# Changing a minibinder against a B12-binding domain

The starting design is a 71-residue minibinder that rests its second and third helices against a B12-binding domain-containing protein from the Terrabacteria group.

Target sequence: MAQQRKKIKVLLAQFPLETHSRGMFTVAGQLRDAGMEVVLIGNELPERVIETAIQEDVDVIGISTYCGGELALGSDLLKAAEEKGIKDSTVFLMGGIFPPKDIPKLKEMGFSNTFLSATREEIVSCIEKAVAEKRGAS

Starting binder: MTLEEILKELIEFFKDRDGEMVDILRQIARFFERGTPTVKQFQIDMLEARAAESPEEHAKHIRKLIKVMKQ

The two are predicted to dock like this:
Amino acid sequence: MAQQRKKIKVLLAQFPLETHSRGMFTVAGQLRDAGMEVVLIGNELPERVIETAIQEDVDVIGISTYCGGELALGSDLLKAAEEKGIKDSTVFLMGGIFPPKDIPKLKEMGFSNTFLSATREEIVSCIEKAVAEKRGAS
Amino acid sequence: MTLEEILKELIEFFKDRDGEMVDILRQIARFFERGTPTVKQFQIDMLEARAAESPEEHAKHIRKLIKVMKQ
């Protein structure tokens, strides 16, 4: 009998000083409707996001940013992920509002996908594909 | 004046004037001292941008906070 696929678990967070969370709550509902487990932690320091991701054994870390922290604080997040040994096994996503010129930089750093204006189906499909790739490579 | 003292003063000043600023001030109280230099500088940069967009009566308080944060 083929091994049953494990339910996808997504951590959603915002960096310090972010004050607009409605988009993140909307995405959380969309992911749950698609059969994913979602952990919402709100505003948090990058290293604490990684600590929580390890505690919750998540497949995906999604960051919502509207306030300009995508490069600097995103870099701190991925450095913490590397130091704790989860960077290669975790899918990193960035959504919100930020300059499109930052997209290549975010990808080079390790945010496999970014969402400036994406539909529910695009976000869900992206997560499912990215997690399947990580699980197939391990 | 300590960071804690000025944050308490400004939360009191802004609580009936700008609720979003109160949220920001509470997050600075929660995160600033524990942040890396990058996270600290990000918080300072955001406050500088907000002061530039604020009326002078509000901006002067924000700039005073920034001065304490830079110490």

All structures and binding changes here are computational predictions, not experimental observations. Target residues are always identified as such; the rest belong to the binder.

Helix 2 lies along two target loops. Glu20 hydrogen-bonds to target Thr19, while Gln27 bonds to target Asn43 and the backbone of target Leu17 and Glu18. Arg30 forms a salt bridge with target Glu44, and Phe31 covers target Pro16 and Asn43 through Leu45.

Between the helices, Thr36 hydrogen-bonds to target Asp76. On helix 3, Thr38, Val39 and Phe42 meet the surface around target Leu73. Gln43 and Met46 join Ile24 and Gln27 in surrounding target Leu17.

## Round 1: Phe42 to Leu and Met46 to Ser

For binding to the target, changing Phe42 to Leu and Met46 to Ser is predicted to be harmful. Originally, Phe42 lies against target Cys67, Gly68, Gly69 and Leu73, and Met46 against target Leu17 and Cys67. The variant cannot be placed reliably, so its contacts are unknown. Both changes shrink helix 3's nonpolar face, a possible cause.

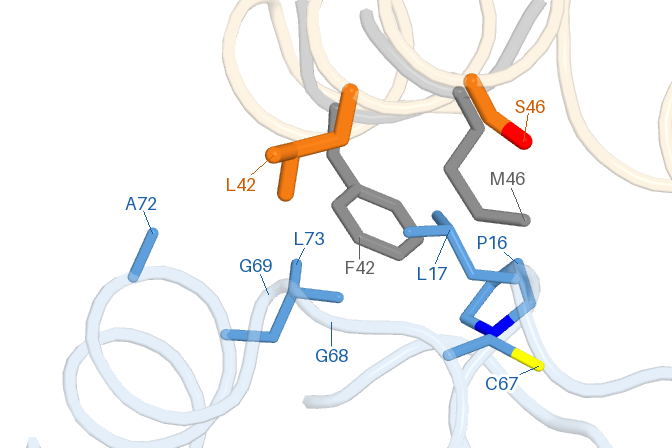
Phe42 to Leu and Met46 to Ser near target Leu17, Cys67 and Leu73, with old side chains gray, new ones orange and target residues blue. Here and below, any dashes link polar atoms that lie close in one sampled model; the text counts only contacts that most of the models share.

## Round 2: Phe31 to Leu

By the model's reckoning, the Phe31 to Leu variant is a weaker binder than the starting design. Leucine still touches target Pro16 and Leu45 but misses target Asn43 and Glu44. Arg30 gains a hydrogen bond to the backbone of target Asn43, and Gln43 reaches target Pro16, apparently without making up for the ring in this design.

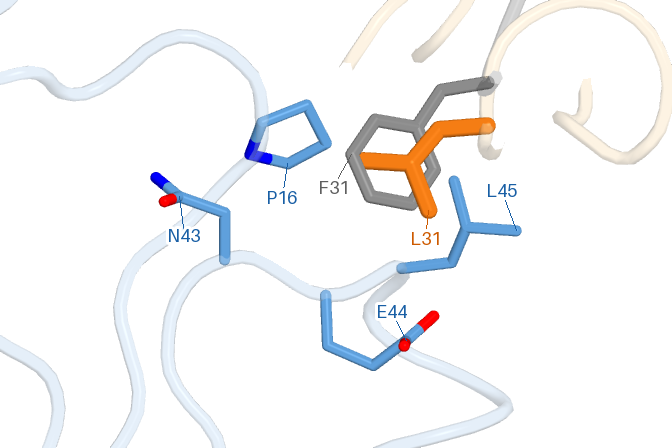
Phe31 to Leu beside target Pro16, Asn43, Glu44 and Leu45.

## Round 3: Ile24 to Met and Arg30 to Ala

Changing Ile24 to Met and Arg30 to Ala makes for a far worse predicted binder. No dependable pose emerges. Alanine cannot form the salt bridge with target Glu44, and flexible methionine may fit target Leu17 and Thr19 less neatly than isoleucine. Either could contribute.

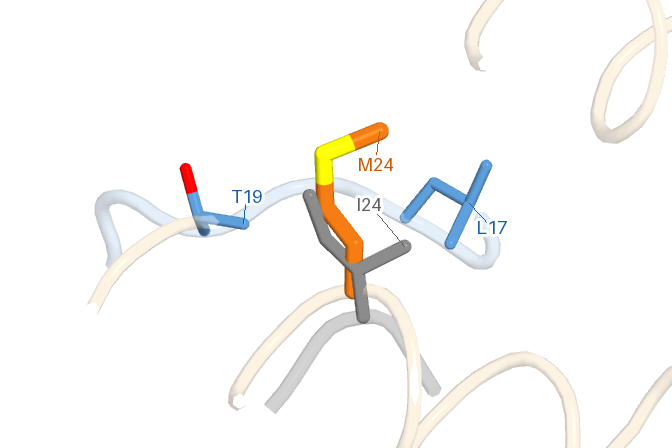
Ile24 to Met beside target Leu17 and Thr19.

## Round 4: Gln43 to Leu and Met46 to Leu

The variant with Gln43 to Leu and Met46 to Leu is expected to lose affinity. Both leucines keep contact with target Leu17, and Leu46 with target Cys67. On the neighbouring helix, however, Gln27 loses its hydrogen bonds to target Glu18 and Asn43, and Glu20 stops packing against target Thr19. Although Val39 gains target Leu45, the leucines may unsettle helix 2.

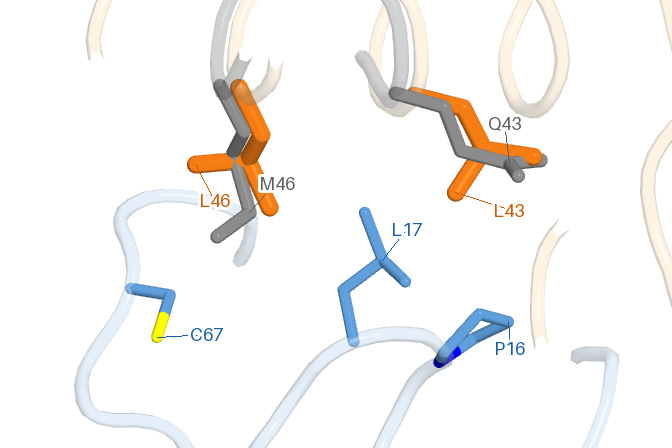
Gln43 to Leu and Met46 to Leu near target Pro16, Leu17 and Cys67.

## Round 5: Gln27 to Asn

With Gln27 to Asn in place, the model suggests much poorer binding. The variant's position on the target is uncertain. Asparagine offers the same amide on a side chain one carbon shorter, so it probably cannot span target Asn43 and the backbone of target Leu17 and Glu18. Hydrogen bonds need reach as well as chemistry.

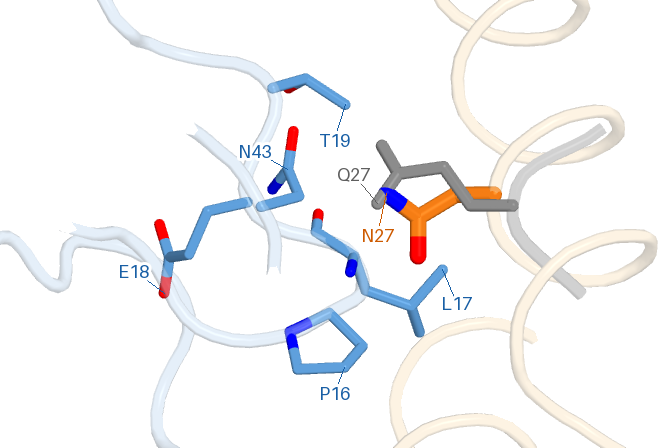
Gln27 to Asn among target Leu17, Glu18 and Asn43.

## Round 6: Asp23 to Leu and Met46 to Val

For predicted binding, changing Asp23 to Leu and Met46 to Val is beneficial, and both are carried forward. Position 23 on helix 2 only grazes target Thr19 before and after. Val46 keeps target Leu17 but gives up target Cys67. The contacts do not explain the gain, and neither change can be credited alone.

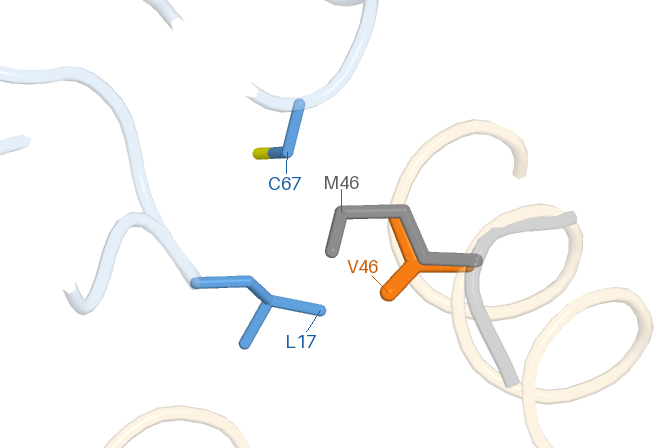
Met46 to Val beside target Leu17 and Cys67.

## Round 7: Phe42 to His

The model rates the Phe42 to His variant a stronger binder than the best design so far, and the change is kept. Histidine stays against target Leu73, leaves target Cys67 through Gly69, and hydrogen-bonds to the backbone of target Pro16. Ile28 now meets target Leu17, Val39 target Leu45, and Val46 target Cys67. A ring with hydrogen-bonding nitrogens, which phenylalanine lacks, may seat the binder more snugly.

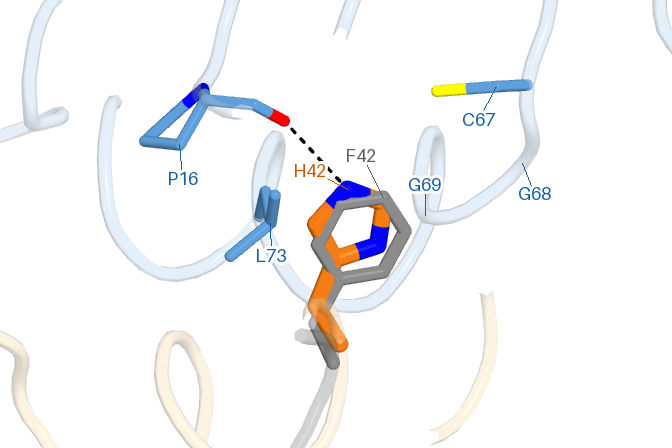
Phe42 to His with target Pro16, Cys67, Gly68, Gly69 and Leu73.

## Round 8: Arg30 to Met and Val46 to Ile

Against the target, Arg30 to Met with Val46 to Ile makes for a much worse modelled binder. Uncharged Met30 loses the salt bridge to target Glu44 and finds no lasting partner. Ile46 keeps valine's contacts, but His42 loses its backbone bond while gaining target Gly68, and Val39 leaves target Leu45. The two lost polar links are plausible causes.

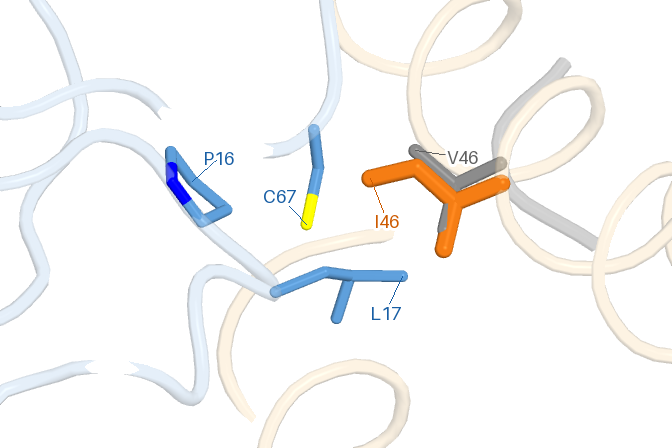
Val46 to Ile near target Pro16, Leu17 and Cys67.

## Round 9: Ile24 to Met and Phe31 to Lys

The variant with Ile24 to Met and Phe31 to Lys is predicted to lose a great deal of affinity. Its placement is too uncertain to assign contacts. Lysine puts a charge where a ring covers nonpolar target Pro16 and Leu45, which may be costly, though Met24 could also disturb the fit at target Leu17.

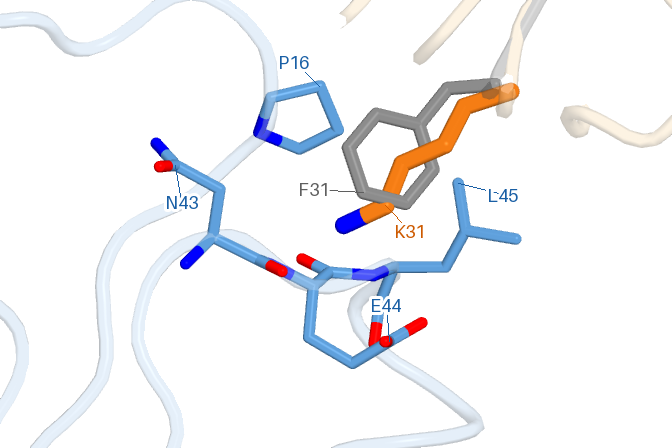
Phe31 to Lys, overlaid on the earlier design's pose, near target Pro16, Asn43, Glu44 and Leu45.

## Round 10: Gln27 to Ala

With Gln27 to Ala in place, the design is expected to bind far worse. Alanine still touches target Leu17, but its methyl group makes none of glutamine's hydrogen bonds. His42 also trades its backbone bond for contact with target Gly68 and Gly69, and Val46 leaves target Cys67. Alongside the asparagine result, this suggests that Gln27 anchors the wider interface.

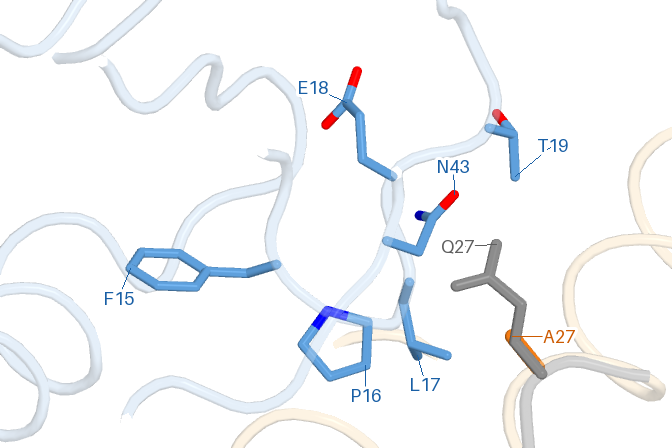
Gln27 to Ala among target Pro16, Leu17, Glu18 and Asn43.

## Round 11: Glu20 to Asp and Phe31 to Trp

For computed binding, Glu20 to Asp with Phe31 to Trp is very harmful. The shorter Asp20 touches target Thr19 without hydrogen-bonding to it. Tryptophan covers the same residues as phenylalanine, yet Gln27 loses its bonds to target Glu18 and Asn43, and Arg30 loses its salt bridge. A bulkier ring, a shorter acid or both may pull helix 2 out of position.

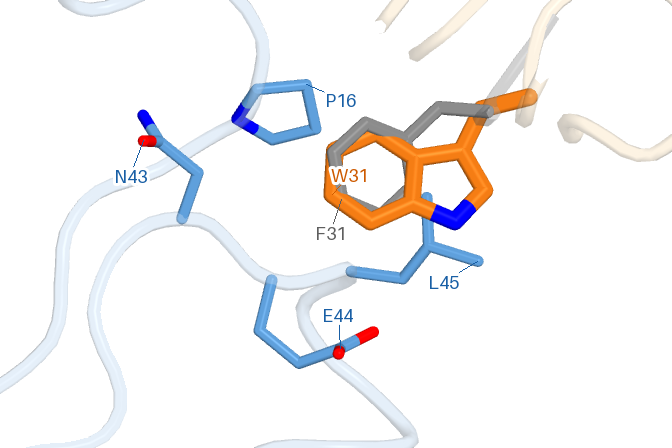
Phe31 to Trp against target Pro16, Asn43, Glu44 and Leu45.

## Round 12: Lys70 to Arg

By the model's reckoning, the Lys70 to Arg variant binds about as well as the best design so far, and it is not adopted. This helix 4 position makes no sustained target contact with either side chain, and the positive charge is preserved.

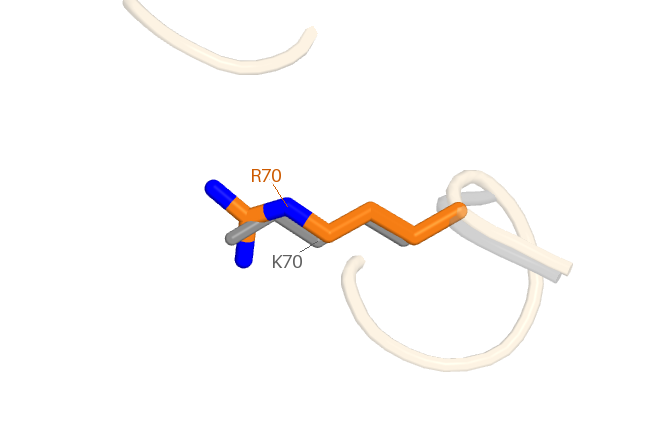
Lys70 to Arg, with no target residue close enough to draw.

## Round 13: Leu23 to Glu and Gln43 to Met

Changing Leu23 to Glu and Gln43 to Met makes for a better predicted binder, and both changes stay. Leu23 by now rests against target Thr19, as does its replacement, while position 43 keeps target Leu17. Unbranched, nonpolar methionine may mould itself to that leucine, and glutamate may suit the polar threonine. With the partners unchanged, both explanations are tentative.

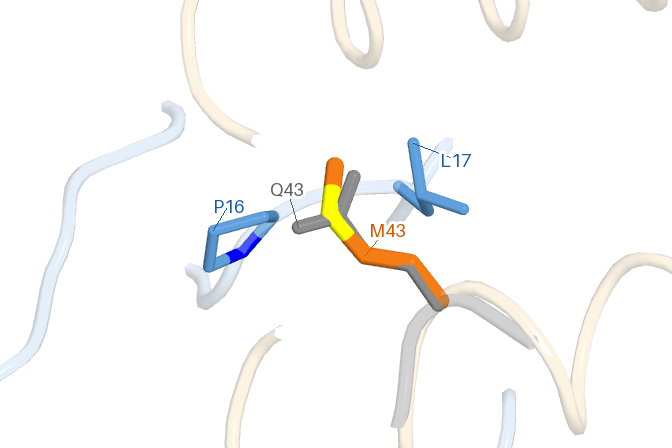
Gln43 to Met beside target Pro16 and Leu17.

## Round 14: Arg30 to Ala and Phe31 to Lys

The variant with Arg30 to Ala and Phe31 to Lys is computed to lose affinity sharply. Ala30 has no stable hold on the target, and Lys31 retains only target Pro16 and Leu45. Both positions thus let go of target Glu44, and the lysine's charge does not recreate the salt bridge.

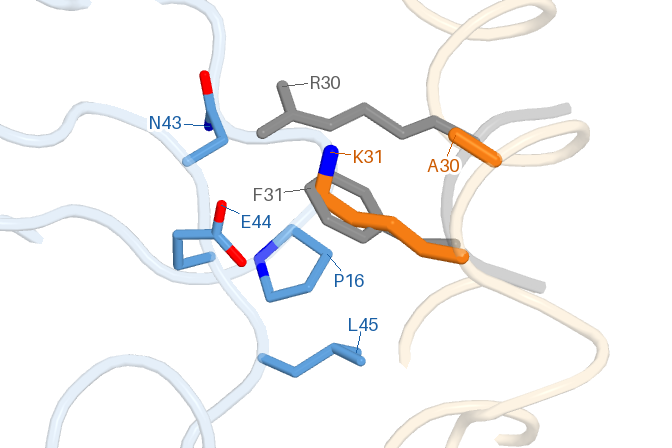
Arg30 to Ala and Phe31 to Lys near target Pro16, Asn43, Glu44 and Leu45.

## Round 15: Phe31 to Leu

With Phe31 to Leu in the best design so far, predicted binding is about the same, and Phe31 stays. As in round 2, leucine touches only target Pro16 and Leu45, and Arg30 gains a bond to the backbone of target Asn43. Val39 also loses target Leu45. The contacts do not show why the earlier penalty disappears, but the changes adopted since may lessen reliance on the ring.

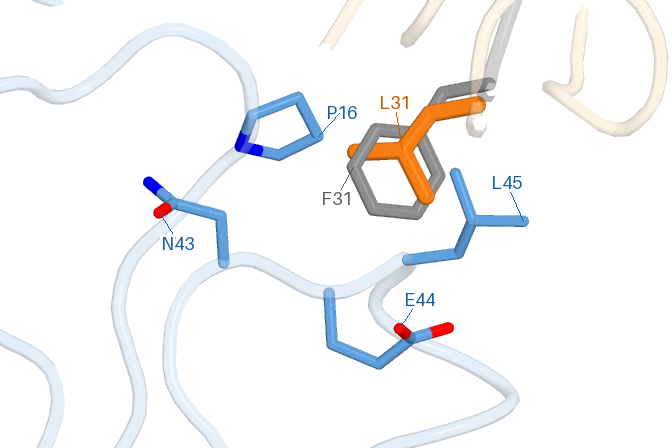
Phe31 to Leu with target Pro16, Asn43, Glu44 and Leu45.

## Round 16: Gln27 to Glu and Phe31 to Asn

For binding to the target, Gln27 to Glu with Phe31 to Asn is predicted to be severely harmful. Glu27 keeps the backbone bond to target Leu17 but loses the bond to target Asn43, perhaps because a carboxylate cannot donate hydrogen bonds. Small, polar Asn31 touches only target Leu45. New contacts from Glu27 and His42 to target Pro16 apparently do not compensate.

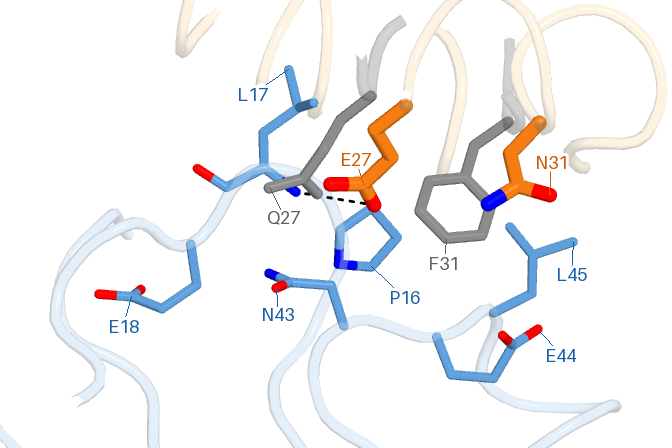
Gln27 to Glu and Phe31 to Asn among target Pro16, Leu17, Asn43 and Leu45.

## The final design

The best design overall comes from round 13 and is predicted to bind far better than the start, with a confidently modelled interface. Its net changes are Asp23 to Glu, Phe42 to His, Gln43 to Met and Met46 to Val.

Final binder: MTLEEILKELIEFFKDRDGEMVEILRQIARFFERGTPTVKQHMIDVLEARAAESPEEHAKHIRKLIKVMKQ

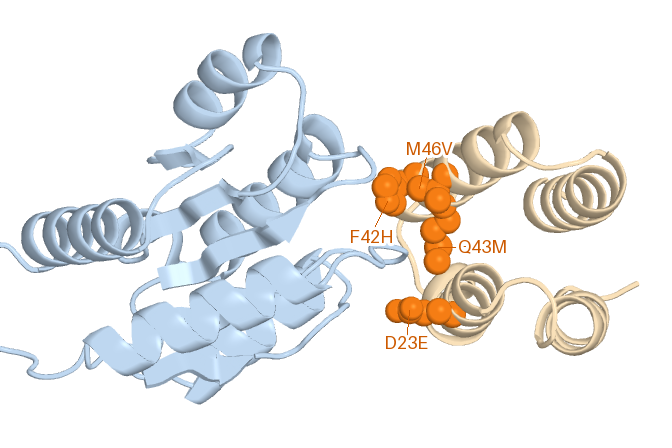
The final complex, with the target pale blue, the binder pale orange and side chains that differ from the start as orange spheres.

## What this target wants from a binder

The predictions favor side chains that hydrogen-bond to the backbone of the target's Pro16 and Leu17 loop. Single changes support two: glutamine at 27, which also bonds to target Asn43, and histidine at 42, which also rests on target Leu73.

Around target Leu17 they favor a nonpolar rim of Ile24, Ile28, Met43 and Val46. Nearby, Glu20 and Glu23 meet target Thr19. None of these is tested alone, so their separate contributions remain uncertain.

At target Glu44 they favor the salt bridge from Arg30; every variant replacing it fares far worse, though always with a second change. Position 31 appears to need a nonpolar side chain over target Pro16 and Leu45. Phenylalanine serves throughout, whereas leucine matches it only in the later design.

The predictions argue most directly against shortening Gln27. Paired changes also warn against glutamate at 27, removing the charge at 30, and lysine, asparagine or tryptophan at 31. The same caution applies to aspartate at 20, methionine at 24, leucines at both 43 and 46, and Leu42 combined with Ser46.